Reshaping a nanobody against a bacterial thioesterase domain

The starting design is a nanobody of 121 residues that sits across the helices and a neighbouring strand of a thioesterase domain-containing protein from Pseudomonadota.

Target: MKADERHLNPLGGVHGGFAATVLDSVTGCAVHSMLEAGVGYGTIDLNIKMCRPIPQNVELLATGNVINLSKNLGISEGKIVDENGKIYAYASATCMIIRK

Starting design: EVQLVESGGGLVQPGGSLRLSCAASGSISSVDHMAWYRQAPGKGRELVAGILALGVIIYADSVKGRFTISRDNAKNTLYLQMNSLRPEDTAVYYCAFSIRVGGGRLRRPYWGQGTLVTVSS

A model of the two together, with the target as the first chain:
């Protein structure tokens, strides 16, 4: 993943909302990967730690994985790291699973 | 309702290339993300590449620099260009769209049927 000029705040730094959007997506994708078609899910909690500023035009790795999946809840985590494993941002998420 | 149909899989030698396509039909407004996943025999399903909100593109570390994800909004089609293929890339590749519903608070996943990619000499 890479932030570009579209993701800057008014002071020229990468907007904190960019990291949050990426982490919302990767934690959601992790839960999605465990669900069959037609099973709805929605994030009801996303807790984010902004460990380091996201640099512009630098390639980083965004990952997500499921911590626990039950009938009605998916718990996942996500992180943004560099090639050396240094953590730029971390999130935990709780997703409500809606079965019909 | 959204339907996804993958194509472009096949048998290829190591170092070869394939281009996967995923045609989406139905009500595809409010897309949350689009992605390619893969599942090798005896393994879990893993994310390969995705196009997220704000146009952010992500790749699994194992395919970065070799695979390219792209979309054609006019045709509602998602692509995966796979170059420098390796035997460990052998898997069934699945297209996935997640659609936001309920005013954007909920997501509904859709999956294609999968297309087999075999990398073997």
């Amino acid at each position: 993943m890479k932030a570009d000029e579209r993701h800057l705040n008014p002071l020229g730094g990468v907007h904190g909302g960019f990291a949050a959007t990426v982490l919302d997506s990767v934690t959601g994708c992790a839960v999605h990967s465990m669900l069959e078609a037609g099973v709805g899910y929605g994030t009801i909690d996303l807790n984010i730690k902004m460990c380091r500023p996201i640099p512009q035009n630098v390639e980083l790795l965004a990952t997500g994985n499921v911590i626990n999946l039950s009938k009605n809840l998916g718990i996942s985590e996500g992180k943004i790291v560099d090639e050396n494993g240094k953590i730029y941002a971390y999130a935990s998420a709780t997703c409500m699973i809606i079965r019909k | 309702e959204v339907q996804l149909v993958e194509s472009g899989g096949g048998l290829v030698q190591p170092g070869g290339s394939l281009r996967l396509s995923c045609a989406a039909s139905g009500s595809i407004s409010s897309v949350d993300h689009m992605a390619w996943y893969r599942q090798a025999p005896g393994k879990g399903r893993e994310l390969v590449a995705g196009i997220l909100a704000l146009g952010v593109i992500i790749y699994a570390d194992s395919v970065k620099g070799r695979f390219t994800i792209s979309r054609d909004n006019a045709k509602n089609t998602l692509y995966l260009q796979m170059n420098s293929l390796r035997p460990e890339d052998t898997a069934v590749y699945y297209c996935a769209f997640s659609i936001r519903v309920g005013g954007g608070r909920l997501r509904r996943p859709y999956w294609g049927q999968g297309t087999l990619v075999t990398v073997s000499s």

Numbering runs sequentially along each chain, without an antibody scheme. In the binder's CDR2 loop, Leu52, Leu54 and Val56 cover target His7, Phe18, Thr21, Val22 and Ser25. His33 of CDR1 and framework Tyr37 and Trp111 gather around target Cys29, His32 and Ser33. CDR3 lies along the target strand bearing Tyr41, with Arg100 and Arg107 forming salt bridges to target Asp24.

All structures and binding outcomes here are computed rather than measured. Each design makes replacements in the reference, the best binder so far, and they carry forward only when it becomes the new reference.

1. Could you tell me whether Leu54Phe with Phe97Trp improves affinity for the target? Result: No, predicted affinity drops. In the reference, Leu54 rests against target His7 and Thr21, while Phe97 only grazes target His32. The new design has no reliably modelled placement, so contacts cannot explain the loss, and either larger side chain could be responsible.

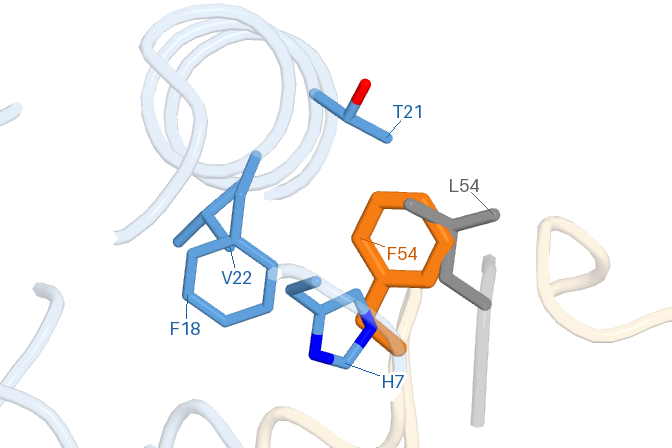
Leu54Phe is shown with the old side chain in gray, the new one in orange, and target His7, Phe18, Thr21 and Val22 in blue. Each close-up shows one of several predicted models, with close polar atoms joined by dashes; a bond that most other predictions lack is treated as absent in the text.

2. How does Val56Ala with Ser98Asn change affinity for the target? Result: It is predicted to lower it greatly. Val56 normally covers target Phe18 and Val22, and Ser98 hydrogen-bonds to target Tyr41. No dependable complex emerges. Alanine may cover too little of the hydrophobic patch, or asparagine may fit poorly, but the effects cannot be separated.

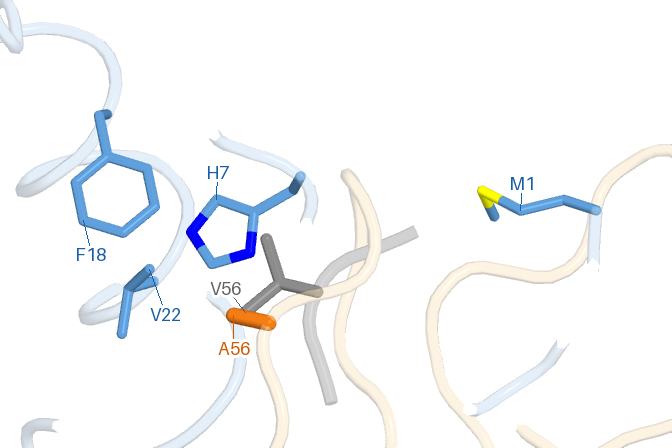
Val56Ala is shown with target Met1, His7, Phe18 and Val22.

3. Should Leu52Phe be considered a gain-of-binding variant? Result: No, the predicted effect is about neutral. Phenylalanine keeps leucine's contact with target Ser25 and reaches target Cys29, while binder Leu54 gains a backbone hydrogen bond to target His7. These additions bring no clear benefit, so the starting design remains the reference.

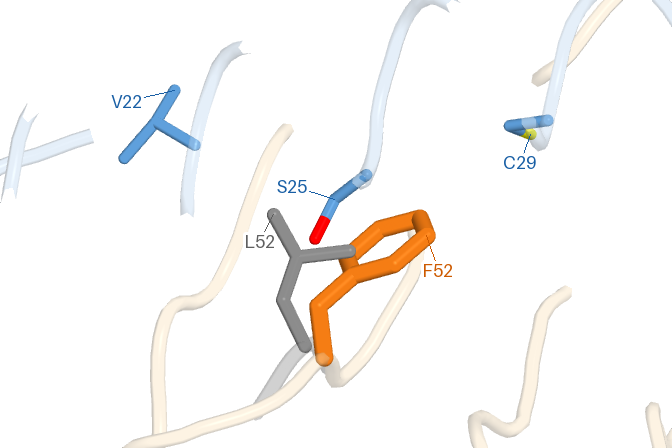
Leu52Phe is shown with target Val22, Ser25 and Cys29.

4. Is Arg107His with Pro109Leu better, worse or a tie? Result: A predicted tie. Histidine gives up the salt bridge to target Asp24 but keeps the packing and backbone hydrogen bond with target Tyr41. Leucine retains proline's contacts with target His32, Val39 and Tyr41, adding target Leu35 and a backbone bond to Val39, possible because it has the amide hydrogen that proline lacks. Binder Ser98 loses its bond to target Tyr41. Gains and losses may cancel, and neither replacement is kept.

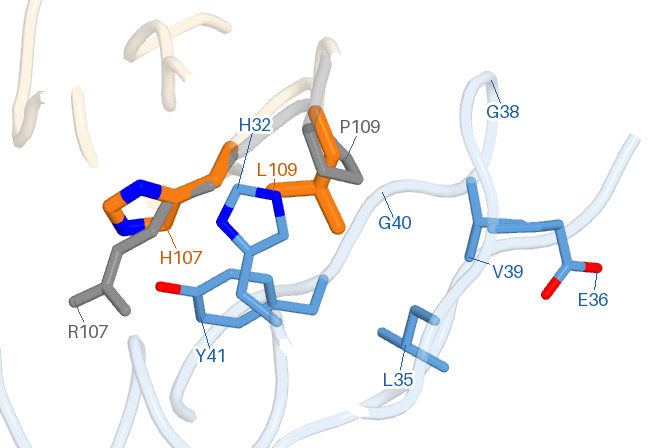
Pro109Leu and Arg107His are shown with target His32, Leu35, Val39 and Tyr41.

5. Does Val56Thr with Pro109Leu make the binder stickier? Result: No, it is predicted to be far less sticky. No trustworthy bound structure is available. Pro109Leu is part of the tie in design 4, so suspicion falls on threonine, which would put a hydroxyl where valine meets the nonpolar target Phe18 and Val22. Neither replacement is tested alone, however.

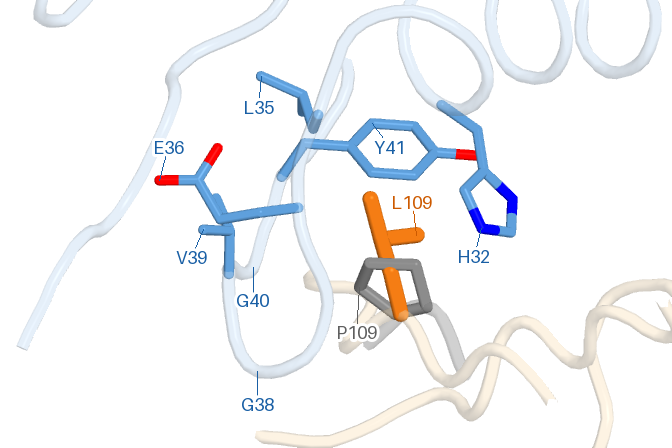
Pro109Leu is shown with target His32, Leu35, Val39 and Tyr41.

6. Could you say whether Leu52Ile improves affinity? Result: Yes, predicted affinity improves. Leucine lies against target Ser25, and isoleucine keeps that contact while also reaching target Val22. The two are the same size, but branching nearer the backbone seems to place a nonpolar group where this helix can use it. This design becomes the reference.

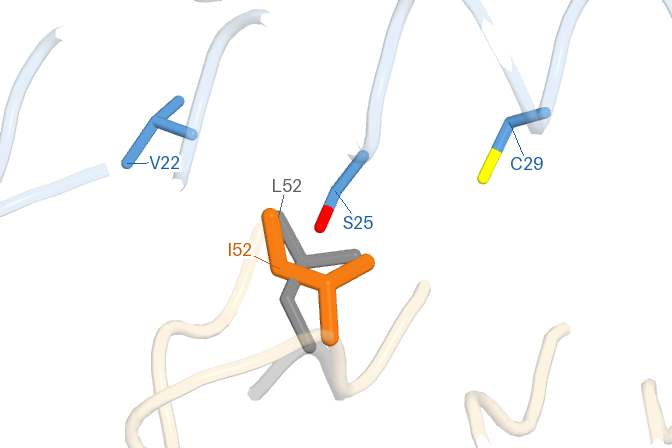
Leu52Ile is shown with target Val22, Ser25 and Cys29.

7. How does Leu54Ile change affinity? Result: It is expected to lower it. Both residues touch target Thr21 and make a backbone hydrogen bond to target His7, but isoleucine trades packing against His7 for target Phe18. The swap that helps at position 52 hurts here, perhaps because leucine's shape covers the histidine ring better.

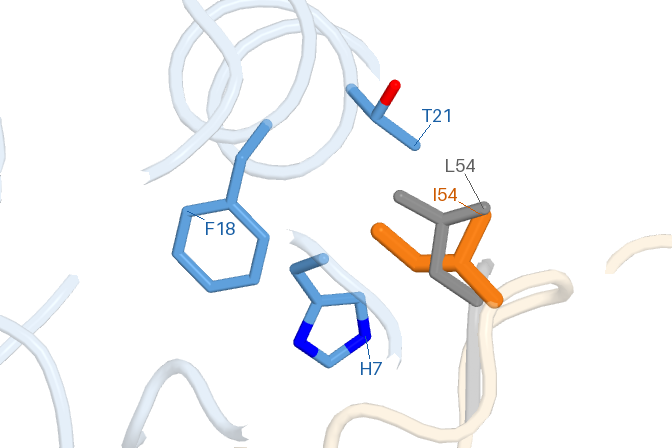
Leu54Ile is shown with target His7, Phe18 and Thr21.

8. Does Leu106Asp with Arg108Trp count as a gain-of-binding variant? Result: No, it is predicted to lose binding. Aspartate drops leucine's contacts with target Gly40 and Tyr41 and leaves a charge beside the hydrophobic target Ile98. Tryptophan spreads over target Gly38, Val39, Gly40, Ile98 and Lys100, but the hydrogen bonds from binder Arg108 and Pro109 to target Gly38 disappear. The broader packing apparently fails to repay these costs.

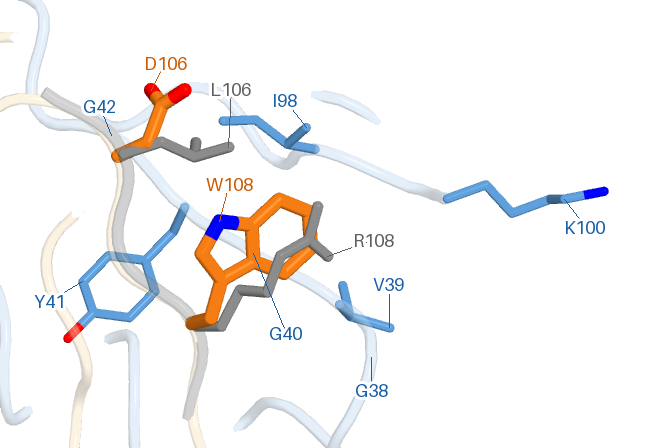
Arg108Trp and Leu106Asp are shown with target Gly38, Gly40, Tyr41, Ile98 and Lys100.

9. Which tag fits Ser98Ala with Arg108Pro: better, worse or tie? Result: Far worse, by prediction. The replacements remove side chains that hydrogen-bond to target Tyr41 and Gly38, respectively, and the binder can no longer be placed with confidence. Proline might distort CDR3 beside the target strand, but this pair does not establish that.

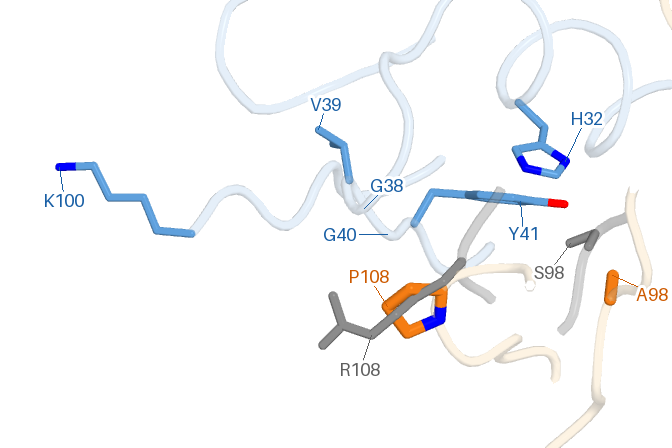
Arg108Pro and Ser98Ala are shown with target His32, Gly38, Tyr41 and Lys100.

10. Does Val56Arg with Pro109Val make the binder stickier? Result: No, it is modelled as much less sticky. Val109 adds contacts with target Leu35 and Ala37 and a backbone bond to target Val39, and binder Lys64 gains a salt bridge to target Glu59. Arg56, however, keeps only target Phe18, leaving Met1 and Val22, and binder Ile52 also loses Val22. A long, charged side chain on this hydrophobic patch plausibly outweighs the gains.

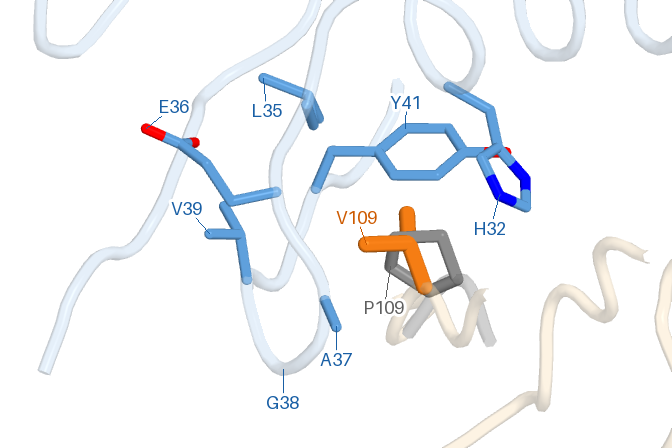
Pro109Val is shown with target His32, Leu35, Ala37, Val39 and Tyr41.

11. Can you tell me whether Val56Ile with Arg107His improves affinity? Result: No, predicted affinity drops sharply. Ile56 holds target Phe18 and Val22 but loses Met1, and His107 lacks the salt bridge to target Asp24. Binder His33 stops packing against target His32, while binder Tyr37 and Pro109 lose their hydrogen bonds to target Cys29 and Gly38. Such scattered losses suggest that the pair shifts the whole binder.

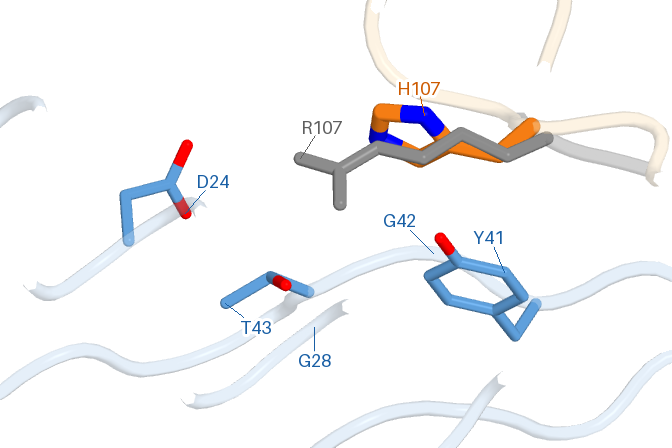
Arg107His is shown with target Asp24, Tyr41 and Thr43.

12. What does Ser98Lys do to affinity? Result: It is predicted to lower it severely. The small serine hydrogen-bonds to target Tyr41, whereas the lysine design yields no credible complex to inspect. A reasonable inference is that this site has no room for a long, charged side chain.

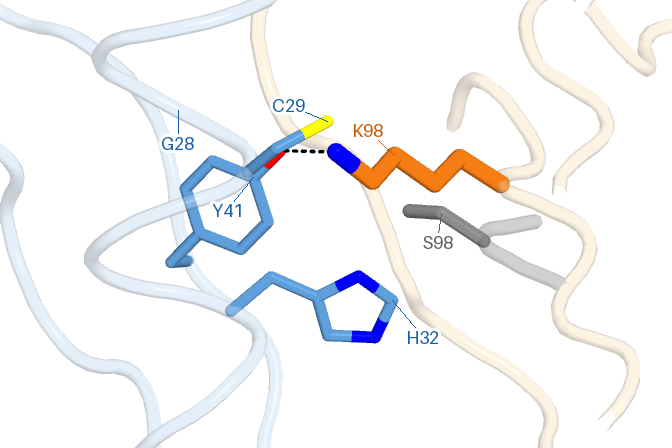
Ser98Lys is shown with target Gly28, Cys29, His32 and Tyr41.

13. Should Val56Met be considered a gain-of-binding variant? Result: No, computed binding weakens. Methionine still meets target Phe18 and Val22 but loses target Met1, and binder Ile52 comes away from Val22. Being hydrophobic seems insufficient here: compact valine may let its neighbour settle against the helix too.

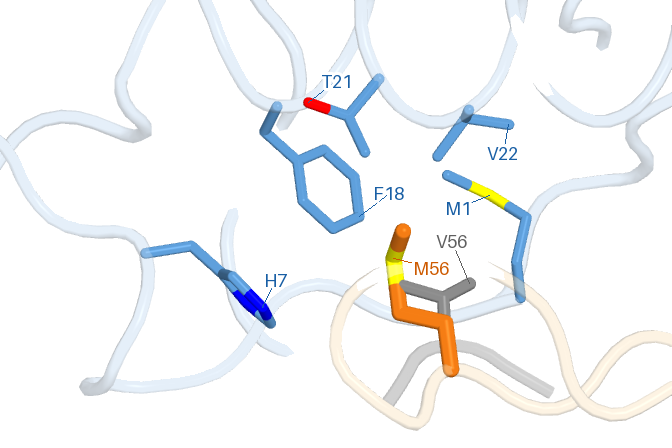
Val56Met is shown with target Met1, Phe18 and Val22.

14. Is Ile52Tyr better, worse or a tie? Result: Worse, by prediction. Tyrosine keeps target Ser25 but exchanges target Val22 for Cys29, which binder His33 no longer touches. Phenylalanine makes the same contacts in design 3, suggesting that aromatic rings miss the Val22 packing that favors isoleucine.

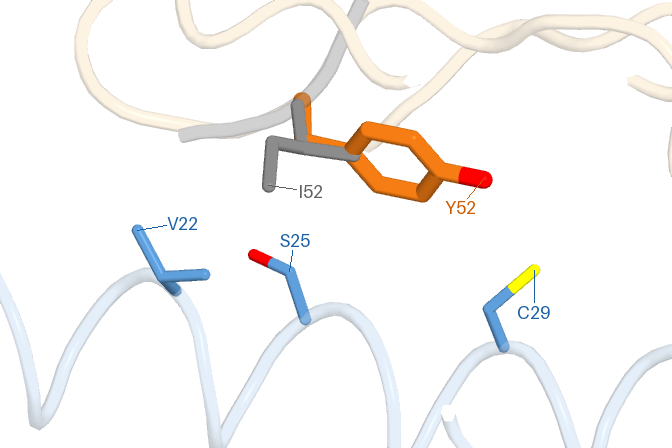
Ile52Tyr is shown with target Val22, Ser25 and Cys29.

15. Does Leu106Ile with Pro109Ala make the binder stickier? Result: Yes, it is predicted to be stickier. Ile106 keeps target Ile98 but leaves Gly40 and Tyr41. Ala109 gives up packing against target Val39 and Tyr41, retains target His32 and the backbone bond to Gly38, and adds a backbone bond to Val39. Better backbone pairing may outweigh the lost packing, although neither replacement can be credited alone. Both join Leu52Ile in the new reference.

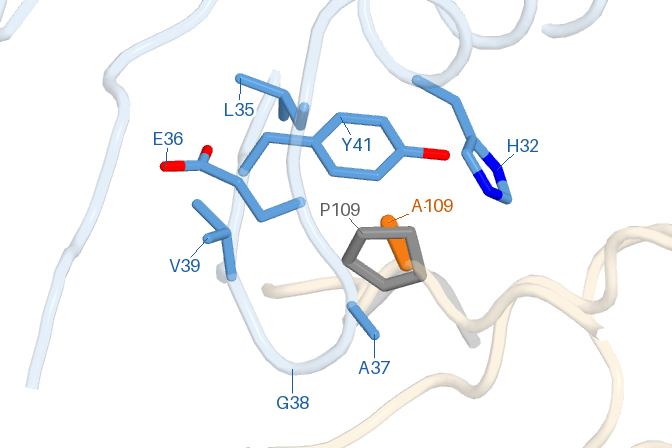
Pro109Ala is shown with target His32, Gly38, Val39 and Tyr41.

16. Would you tell me whether Gly55Tyr with Ile106Ala improves affinity? Result: No, predicted affinity falls steeply. Gly55 only brushes target Arg6, whereas tyrosine leans on target His7. Binder Leu54 loses its packing and hydrogen bond with that histidine, and binder Ile52 loses target Val22. Ala106 leaves target Ile98 and scarcely reaches Tyr41 and Gly42. New salt bridges, from binder Lys64 and Arg105 to target Glu59 and Asp24, apparently cannot compensate for disturbing both loops.

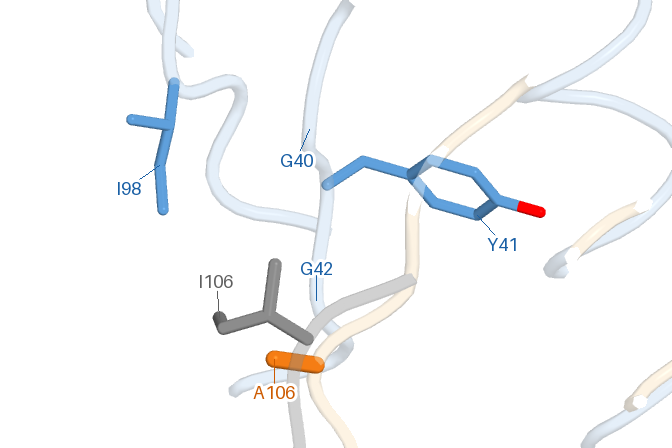
Ile106Ala is shown with target Gly40, Tyr41, Gly42 and Ile98.

17. How does Tyr59Val with Ala96Glu change affinity? Result: It is expected to lower it greatly. Binder position 59 hardly meets target Leu61 with either side chain. Glu96 turns alanine's glancing contact with target His32 into packing and a hydrogen bond, while binder Tyr37 loses its bond to the backbone of target Cys29. Burying a charge may be costly, but the contacts alone do not explain so large a drop.

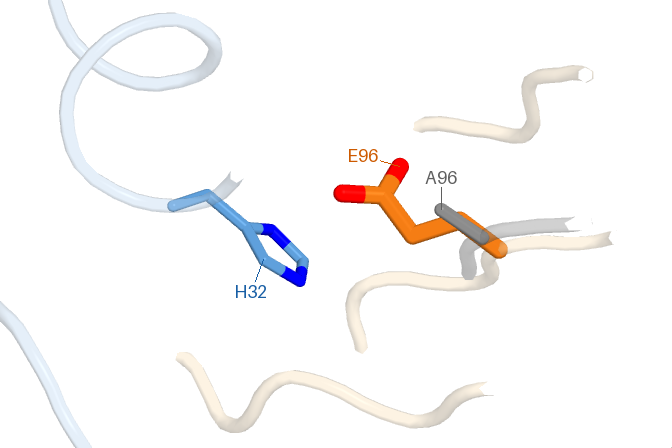
Ala96Glu is shown with target His32.

18. Is His33Arg with Ser98Ala a gain-of-binding variant? Result: Yes, it is predicted to gain binding. Arg33 leaves histidine's partners, target Cys29 and His32, to lie against target Ser25 and hydrogen-bond to target Tyr41. Ala98 surrenders serine's bond to that tyrosine and only skims the surface. Binder Ile106 regains target Tyr41, though binder Arg107 loses a hydrogen bond to target Thr43. Alanine may make room for arginine to take over serine's role, but their contributions are not isolated. Both enter the reference.

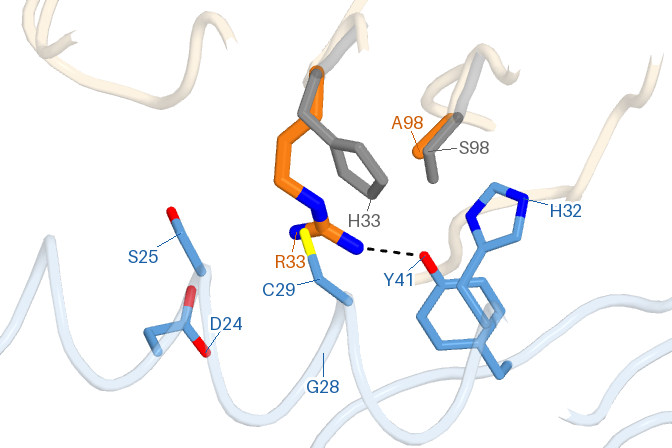
His33Arg and Ser98Ala are shown with target Ser25, Cys29, His32 and Tyr41.

19. Which tag suits Ala109Tyr with Tyr110Phe: better, worse or tie? Result: Far worse, as computed. Ala109 sits against target His32 and pairs with the backbone of target Gly38 and Val39, while Tyr110 makes only marginal contact with His32 and Gly38. The new complex is too uncertain to interpret. A ring at position 109 might crowd the pairing, though Tyr110Phe could also contribute.

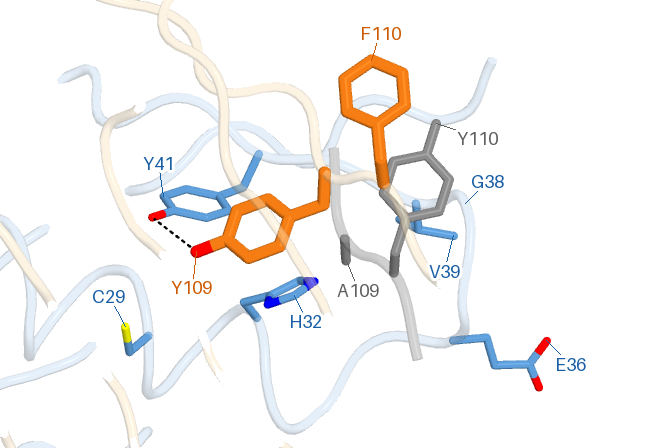
Ala109Tyr and Tyr110Phe are shown with target His32, Gly38, Val39 and Tyr41.

The best overall is design 18, which carries His33Arg, Leu52Ile, Ser98Ala, Leu106Ile and Pro109Ala. Its predicted binding is far better than that of the starting design, and its interface is confidently modelled.

Final design: EVQLVESGGGLVQPGGSLRLSCAASGSISSVDRMAWYRQAPGKGRELVAGIIALGVIIYADSVKGRFTISRDNAKNTLYLQMNSLRPEDTAVYYCAFAIRVGGGRIRRAYWGQGTLVTVSS

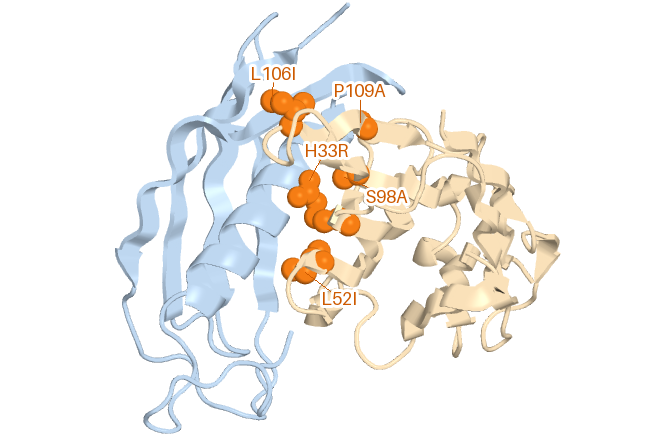
The whole final complex is shown with the target in pale blue, the binder in pale orange, and side chains that differ from the start as orange spheres.

On the target surface formed by His7, Phe18, Thr21, Val22 and Ser25, the predictions favor precisely shaped aliphatic side chains in CDR2: isoleucine at 52, leucine at 54 and valine at 56. Near target Tyr41, they favor arginine at binder position 33 paired with a small alanine at 98. Framework Tyr37 and Trp111, never varied, hydrogen-bond to the backbone of target Cys29 and Leu35.

Along the target strand, the predictions favor a CDR3 with hydrophobic Ile106 against target Ile98, together with Ala109, whose backbone pairs with target Gly38 and Val39. Between them, Arg107 supplies a positive charge for target Asp24 and a backbone bond to target Tyr41, and Arg108 donates a hydrogen bond to target Gly38.

The predictions disfavor tyrosine at binder position 52, isoleucine at 54, methionine at 56 and especially lysine at 98. With less certainty, because the evidence comes from pairs, they discourage other departures from Val56, bulky rings at 55 or 109, acidic residues at 96 or 106, trimming position 106 and replacing Arg108. Extra contacts or salt bridges tend not to improve predicted binding when they come at the expense of CDR2's hydrophobic fit or the hydrogen bonds to the target's backbone.